# A nanobody against anaerobic ribonucleoside-triphosphate reductase-activating protein

Target, the bacterial activating protein: MNYHDIKHDDMNNGPGLRVTLFVSGCDHYCNGCQNPETWDTKSGIPFDDTAIEEIFEQLNNDYISGITFSGGDPLNANNRVEVCSLIHQIRLKYGKSKSIWIYTGYTWEEIVNTLTPVLLGVDVLIDGMFDKDLADVNYHWAGSTNQRVIDVQRSLEEKKVILYKDNIGND

Starting nanobody, numbered sequentially along the chain: EVQLVESGGGQVETGGSLRLSCQASGSTSSLNVMAWFRQRPGKEREFVATIKLSDDATTYGSSVKGRFTISRDNAKSTVYLQMNSLKPEDTAVYYCYANNPLFYSWGQGTQVTVSS

A model of the two together, with the target as the first chain:
């Protein structure tokens, strides 16, 4: 897969301070998309061992709460295998001490049966396509009210969507 | 829930020193990490220094390494930033940060101004 950016010390895409990976490739073509430059799977640069090393260097900082997958769609068919592999490596090294968040334009119902191997390593999934007509700047973590912030592990356990209980973090 | 209050900011001349304090209150026994960040005019908030509360291991941003020292007192409720050899580019709002796996908190910030 390709990627556009590895953002360090990100305050905007999950709780605390995070590493945010902006992958390339998205088939949703959302109206008002925040990252339209990431739609092409051939955009950005190749995701290689140098990119993996940069992510782990940032994750080794004790003040980093975890990693967020964003950009295009991390669950695009072009990205799924490498995203799953990276999640597995993070879990192997850090266990549960680093949280894993994913933004996707797919819904839980579309992916839960086929992408369970990915979801087993994920704490929070922000699902659904961004819709500028439902945009809400006060909706924590999601861009529009049609999207959900899903507690993945509880949702897998209870076999239904359980929403993430947001403790309002201090800025 | 943890509340953070910074103090010790002010105006100082180039080459001078300041010591910032961050007092934590509330459920402080569960904290893993305390850190300092700063926001220079027109820039995003950036990492300055961090201390791991289990073993006092420290890490510094490249622009402050060798000039700034993060420390804490034995009561584990206050973290300090000793800033030496200050430069005009150190002018910023300095923020205290703390976290554990369950929560995170920011202080209100304290202004540091370094004049030439």
């Amino acid at each position: 897969m390709n990627y556009h950016d590895i953002k360090h010390d990100d305050m905007n895409n999950g709780p605390g301070l995070r590493v945010t990976l902006f992958v390339s490739g998205c088939d949703h073509y959302c109206n008002g998309c925040q990252n339209p430059e990431t739609w092409d799977t051939k955009s950005g640069i190749p995701f290689d061992d140098t990119a993996i090393e940069e992510i782990f260097e940032q994750l080794n900082n004790d003040y980093i709460s975890g990693i967020t997958f964003s950009g295009g769609d991390p669950l695009n068919a072009n990205n799924r295998v490498e995203v799953c592999s990276l999640i597995h490596q993070i879990r192997l090294k850090y266990g549960k001490s680093k949280s894993i968040w994913i933004y996707t334009g797919y819904t839980w119902e579309e992916i839960v049966n086929t992408l369970t191997p990915v979801l087993l390593g994920v704490d929070v999934l922000i699902d659904g396509m961004f819709d500028k007509d439902l945009a809400d700047v006060n909706y924590h973590w999601a861009g529009s009210t049609n999207q959900r912030v899903i507690d993945v592990q509880r949702s897998l356990e209870e076999k239904k969507v359980i929403l993430y209980k947001d403790n309002i973090g201090n800025d | 829930e943890v509340q953070l209050v910074e103090s010790g900011g002010g105006q100082v001349e180039t080459g001078g020193s300041l010591r910032l304090s961050c007092q934590a209150s509330g459920s402080t026994s569960s904290l893993n990490v305390m850190a300092w960040f700063r926001q220079r005019p027109g820039k995003e908030r950036e990492f300055v220094a961090t201390i791991k509360l289990s073993d006092d291991a420290t890490t510094y941003g490249s622009s402050v390494k060798g000039r700034f020292t993060i420390s804490r007192d034995n009561a584990k409720s206050t973290v300090y930033l000793q800033m030496n050899s200050l430069k005009p580019e150190d002018t910023a709002v300095y923020y205290c940060y703390a976290n554990n796996p369950l929560f995170y908190s920011w202080g209100q910030g304290t202004q540091v101004t370094v004049s030439s």

All structures and binding effects described here are predictions, and none has been measured.

## 1. K52I, N99S and Y104V

With K52I in CDR2 and N99S and Y104V in CDR3, the variant is a much poorer predicted binder than the starting design, which remains the reference. Originally, Lys52 rests against target Asp62, Asn99 hydrogen-bonds to the backbone of target Tyr63, and Tyr104 lies on target Pro15, Gly16 and Gly169. The variant has no reliable pose, so the damaging mutation cannot be identified.

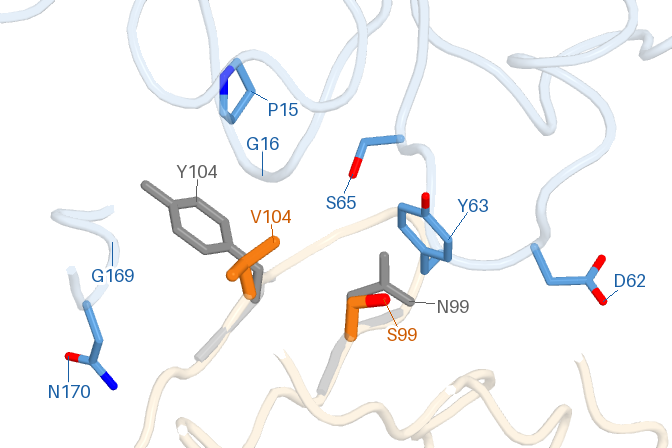
Y104V and N99S overlaid on the reference pose near target Pro15, Gly16 and Tyr63, with old side chains gray, new ones orange and target residues blue. Dashes in these pictures mark polar contacts in a single prediction; only those that persist from model to model count as bonds in the text.

## 2. S30I, K52R and Y104G

Combining S30I in CDR1 with K52R and Y104G gives a better predicted binder, which becomes the reference. Arg52 forms a salt bridge with target Asp62, where lysine only packed. Ile30 grazes target Ile168, where serine had no stable contact, and Gly104 retains only a faint touch on target Gly16.

The pose shifts. Binder Tyr97 gains a hydrogen bond to the backbone of target Leu17, and binder Asn99 and the Asn100 backbone bond to target Ser65, while binder Thr50 loosens from target Tyr63. Removing the bulky tyrosine may let CDR3 settle differently, although the three contributions cannot be separated.

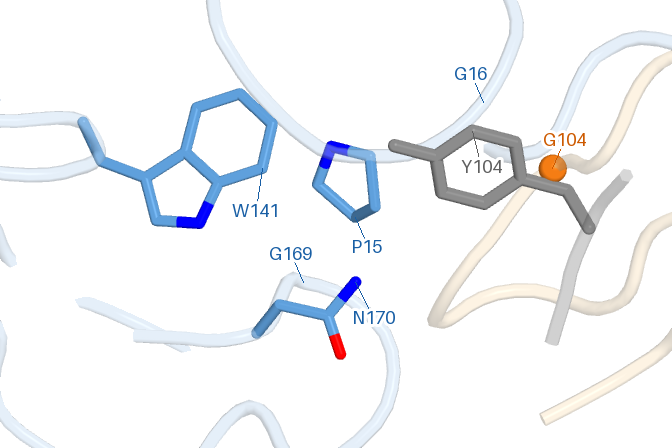
Y104G beside target Pro15, Gly16 and Gly169.

## 3. R52Q, Y97L and P101L

The variant carrying R52Q, Y97L and P101L scores far below the reference. Glutamine lacks the charge for the salt bridge to target Asp62, and leucine at 97 lacks tyrosine's ring and hydroxyl for engaging target Leu17. Binder Pro101 had rested on target Ser97 and Ser99. Any of these changes could matter, and no dependable pose emerges.

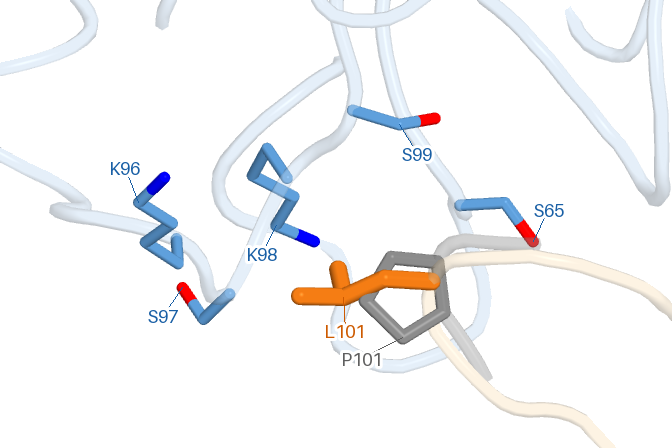
P101L overlaid on the reference pose near target Ser97, Lys98 and Ser99.

## 4. P101Y and L102A

Two CDR3 mutations, P101Y and L102A, score about level with the reference, which is retained. Tyr101 loses proline's packing but keeps the backbone hydrogen bond to target Ser99, an interaction that needs no particular side chain. Ala102 brushes target Pro15 and Tyr164 much as leucine did, suggesting that leucine contributes little. Binder Asn99 also gains packing on target Tyr63.

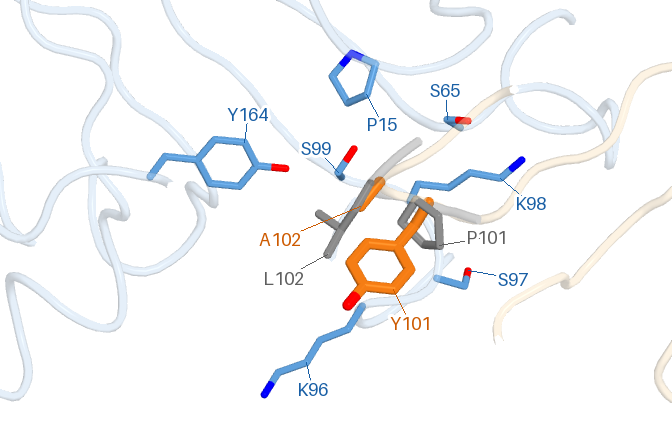
P101Y and L102A near target Pro15, Ser99 and Tyr164.

## 5. L102P and G104N

Pairing L102P with G104N yields a far poorer predicted binder. Both original residues touch the target only lightly, so their contacts do not explain the loss. Adding a proline and removing a glycine may restrict the shape of CDR3, but there is no trustworthy pose to confirm this.

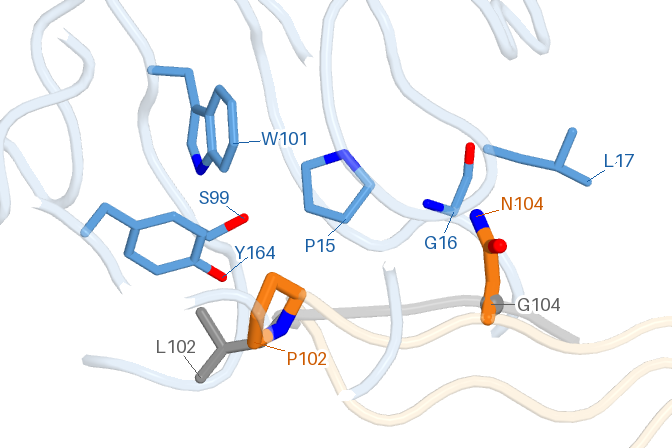
L102P and G104N overlaid on the reference pose near target Pro15, Gly16 and Ser99.

## 6. R52G, Y97K and G104A

Together, R52G, Y97K and G104A score far below the reference, and the binder cannot be placed with confidence. Gly52 has no side chain to pair with target Asp62. Lys97 substitutes a charge for the ring that lay on hydrophobic target Leu17, and Ala104 adds a methyl group where glycine grazed target Gly16. Each is a plausible cost.

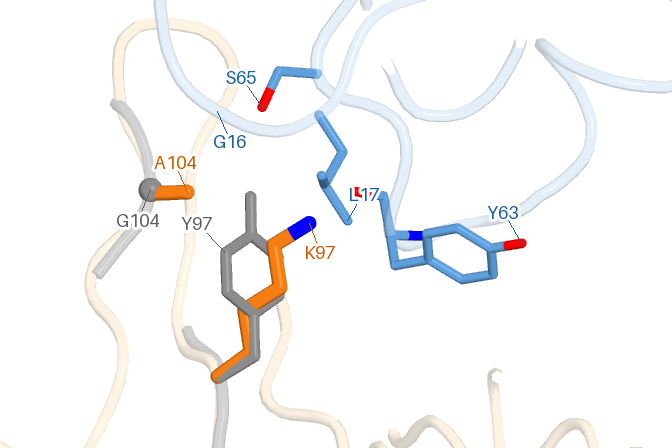
Y97K and G104A overlaid on the reference pose near target Gly16, Leu17 and Tyr63.

## 7. I30V, V33L and P101H

The CDR1 mutations I30V and V33L, joined by P101H, make a much poorer predicted binder with an uncertain pose. Binder Ile30 had only slight contact, and position 101 accepted tyrosine in variant 4. Suspicion therefore leans toward binder Val33, whose place against target Asp62 and Tyr63 may not suit a longer side chain.

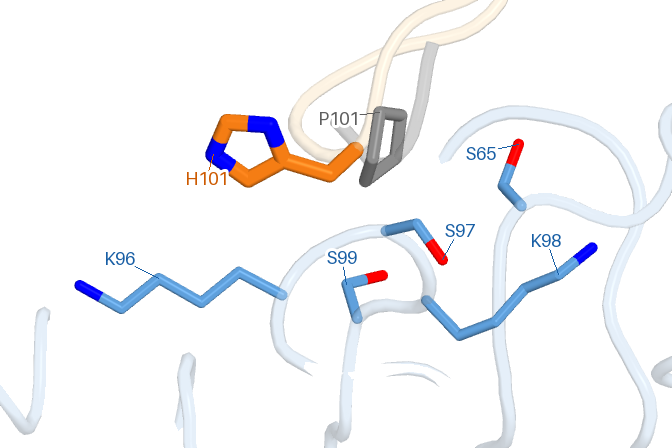
P101H near target Lys96, Ser97, Lys98 and Ser99.

## 8. T50E

On its own, T50E in CDR2 scores far below the reference. Threonine only skims target Asp62 and Tyr63. Glutamate gains a hydrogen bond to the Tyr63 backbone but brings its negative charge close to Asp62. Repulsion probably outweighs both that bond and the new packing of binder Tyr97 on target Gly16.

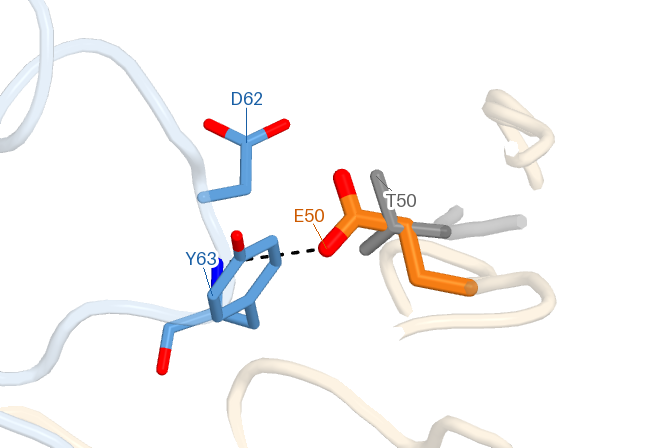
T50E beside target Asp62 and Tyr63.

## 9. T28V, L102F and G104N

With T28V, L102F and G104N, the variant is a poorer predicted binder than the reference. CDR1 position 28 makes no lasting contact before or after. Phe102 packs against target Ser99, Asp123, Tyr164 and Ile168, and Asn104 rests on target Gly16 and hydrogen-bonds to its backbone. However, framework Trp106 loses its packing on target Leu17, so the local gains may come at the expense of the wider fit.

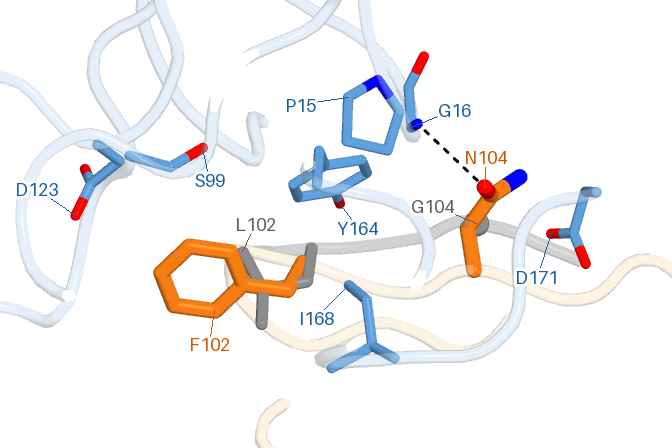
L102F and G104N near target Gly16, Ser99, Asp123 and Tyr164.

## 10. L102F

L102F alone scores above the reference and replaces it. Leucine merely brushed target Pro15, Ser99 and Tyr164, whereas phenylalanine packs against target Ser99 and Asp123. The broad ring appears to fill space that leucine left open. This comparison also assigns the loss in variant 9 to its other two mutations, more probably G104N, which lies at the interface.

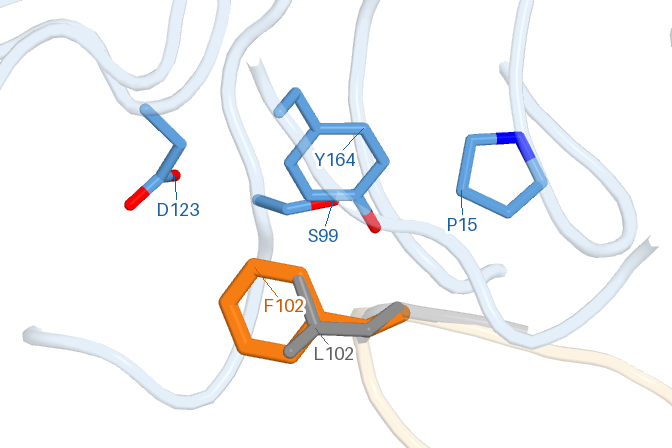
L102F among target Pro15, Ser99, Asp123 and Tyr164.

## 11. T50Q and Y97P

Introducing T50Q and Y97P produces a far poorer predicted binder, which adopts a different pose. Gln50 only grazes target Leu17 and Tyr63. Pro97 lies against target Met11, without tyrosine's packing and hydrogen bond at target Leu17. Losing that anchor is the likelier cause, though proline may also distort the base of CDR3.

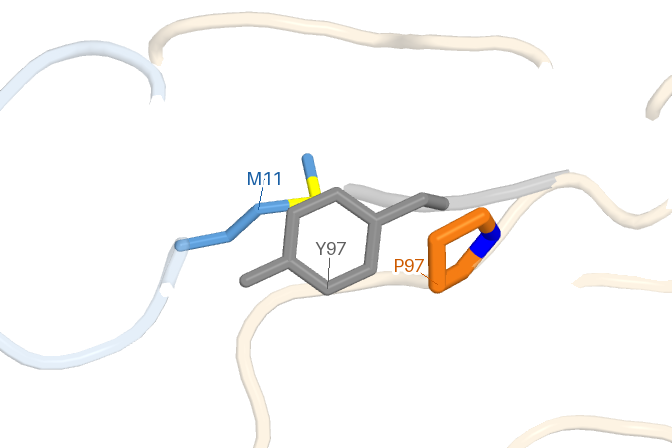
Y97P near target Met11, with the previous binder overlaid on the new pose.

## 12. V33L and N100L

The pair V33L and N100L scores far below the reference and gives no convincing pose. Binder Asn100 bonds to target Ser65 through its backbone, which leucine could in principle also do. Binder Val33 sits against target Asp62, and its replacement recurs from variant 7, consistent with limited room there but not proof of it.

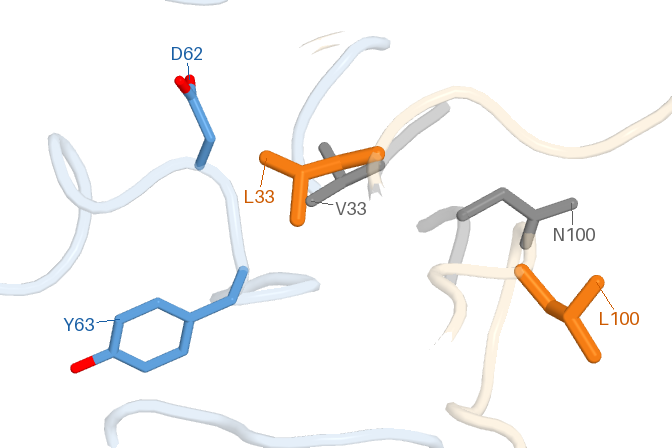
V33L and N100L overlaid on the reference pose near target Asp62 and Tyr63.

## 13. T50I, N100D and F102D

A variant with T50I, N100D and F102D is a much poorer predicted binder, lacking a well-defined pose. Asp102 replaces the beneficial ring with a negative charge that could repel target Asp123. Asp100 adds another charge where the backbone bonded to target Ser65, and Ile50 adds bulk near target Asp62 and Tyr63. Their individual costs are unknown.

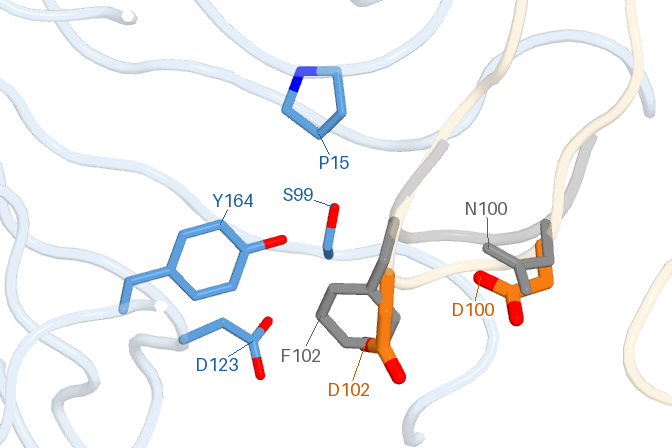
F102D and N100D near target Ser99, Asp123 and Tyr164.

## 14. R52S, Y97M and F102V

When R52S, Y97M and F102V are combined, the variant scores far below the reference. It gives up the charge paired with target Asp62, the tyrosine on target Leu17 and the ring against target Ser99 and Asp123. Smaller or more flexible substitutes seem unable to compensate, and the pose is unresolved.

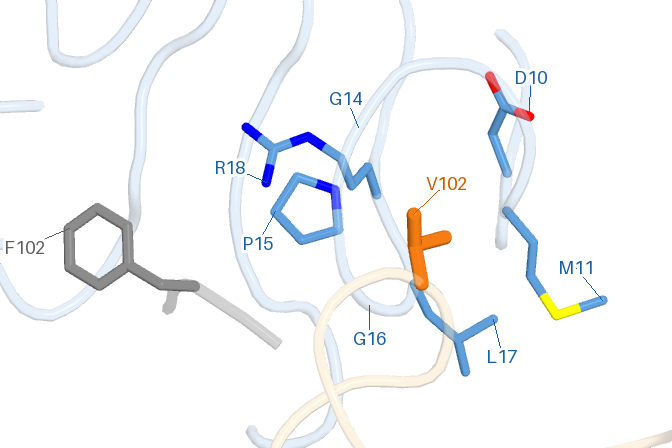
F102V overlaid on the reference pose, with target Met11, Pro15, Gly16 and Leu17.

## 15. N99S and F103Y

The CDR3 mutations N99S and F103Y give a better predicted binder and are carried into the reference. Binder Ser99 only brushes target Tyr63 and Ser65, to both of which asparagine hydrogen-bonded. Tyr103, like phenylalanine, lightly touches target Pro15, Gly16 and Ser65, and it grazes target Ile168 in place of Asn167. These contacts do not explain the gain, but they show that the asparagine's bonds are dispensable here.

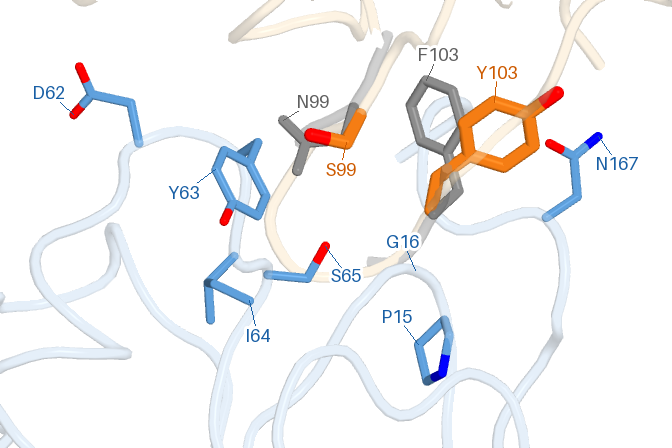
F103Y and N99S near target Pro15, Gly16, Tyr63 and Ser65.

## 16. V33I, Y97V and N100Q

With V33I, Y97V and N100Q, the variant scores far below the reference and has no reliable pose. Val97 probably cannot cover target Leu17 and Tyr63 as tyrosine does, and it has no hydroxyl. Ile33 enlarges a side chain already against target Asp62 and Tyr63, while Gln100 lengthens the residue whose backbone bonded to target Ser65. No mutation can be singled out.

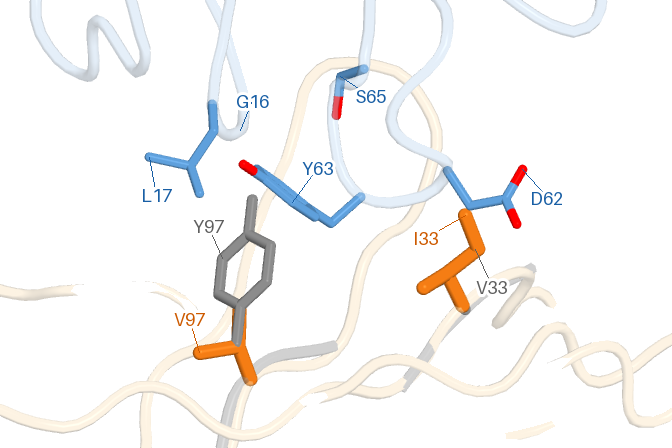
Y97V and V33I overlaid on the reference pose near target Leu17, Asp62 and Tyr63.

## What the target asks of a binder

The best design is variant 15, carrying S30I, K52R, N99S, L102F, F103Y and Y104G. It is a far better predicted binder than the starting nanobody, with a confidently modelled interface.

Final sequence: EVQLVESGGGQVETGGSLRLSCQASGSTSILNVMAWFRQRPGKEREFVATIRLSDDATTYGSSVKGRFTISRDNAKSTVYLQMNSLKPEDTAVYYCYASNPFYGSWGQGTQVTVSS

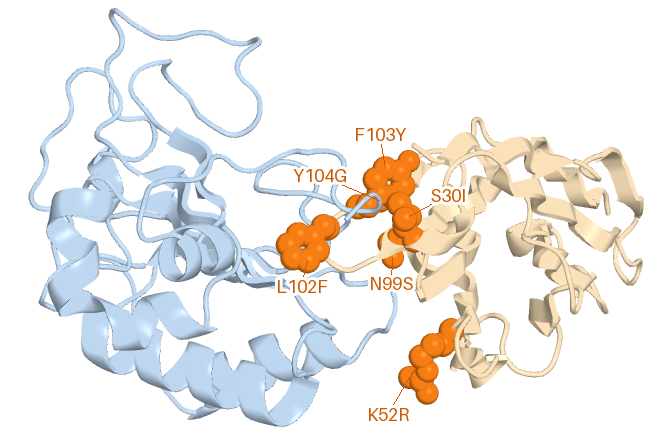
The final complex, with the target pale blue, the binder pale orange and side chains that differ from the start as orange spheres.

The predictions favor aromatic and hydrophobic cover over target Met11, Leu17 and Tyr63, supplied by binder Tyr97 and framework Phe37, Phe47 and Trp106. Around target Asp62, they favor the binder's positively charged Arg52 and compact Val33. Every variant replacing Val33, Arg52 or Tyr97 scores far lower, although each also carries other mutations.

In CDR3, the backbones of Asn100 and Pro101 bond to target Ser65 and Ser99, respectively. Phenylalanine at 102, which finally packs on target Ser99, Asp123 and Tyr164, is the one gain shown in isolation. Glycine is favored at binder position 104. Ile30, resting on target Gly169, and binder Ser99 and Tyr103 belong to improved combinations without individual credit.

The predictions argue against negative charge near target Asp62, as T50E shows, and probably near target Asp123. They also disfavor added bulk at binder positions 33 and 104 and, tentatively, proline at 97 or 102. An extra hydrogen bond is no guarantee of better predicted binding when it brings repulsion or costs packing elsewhere.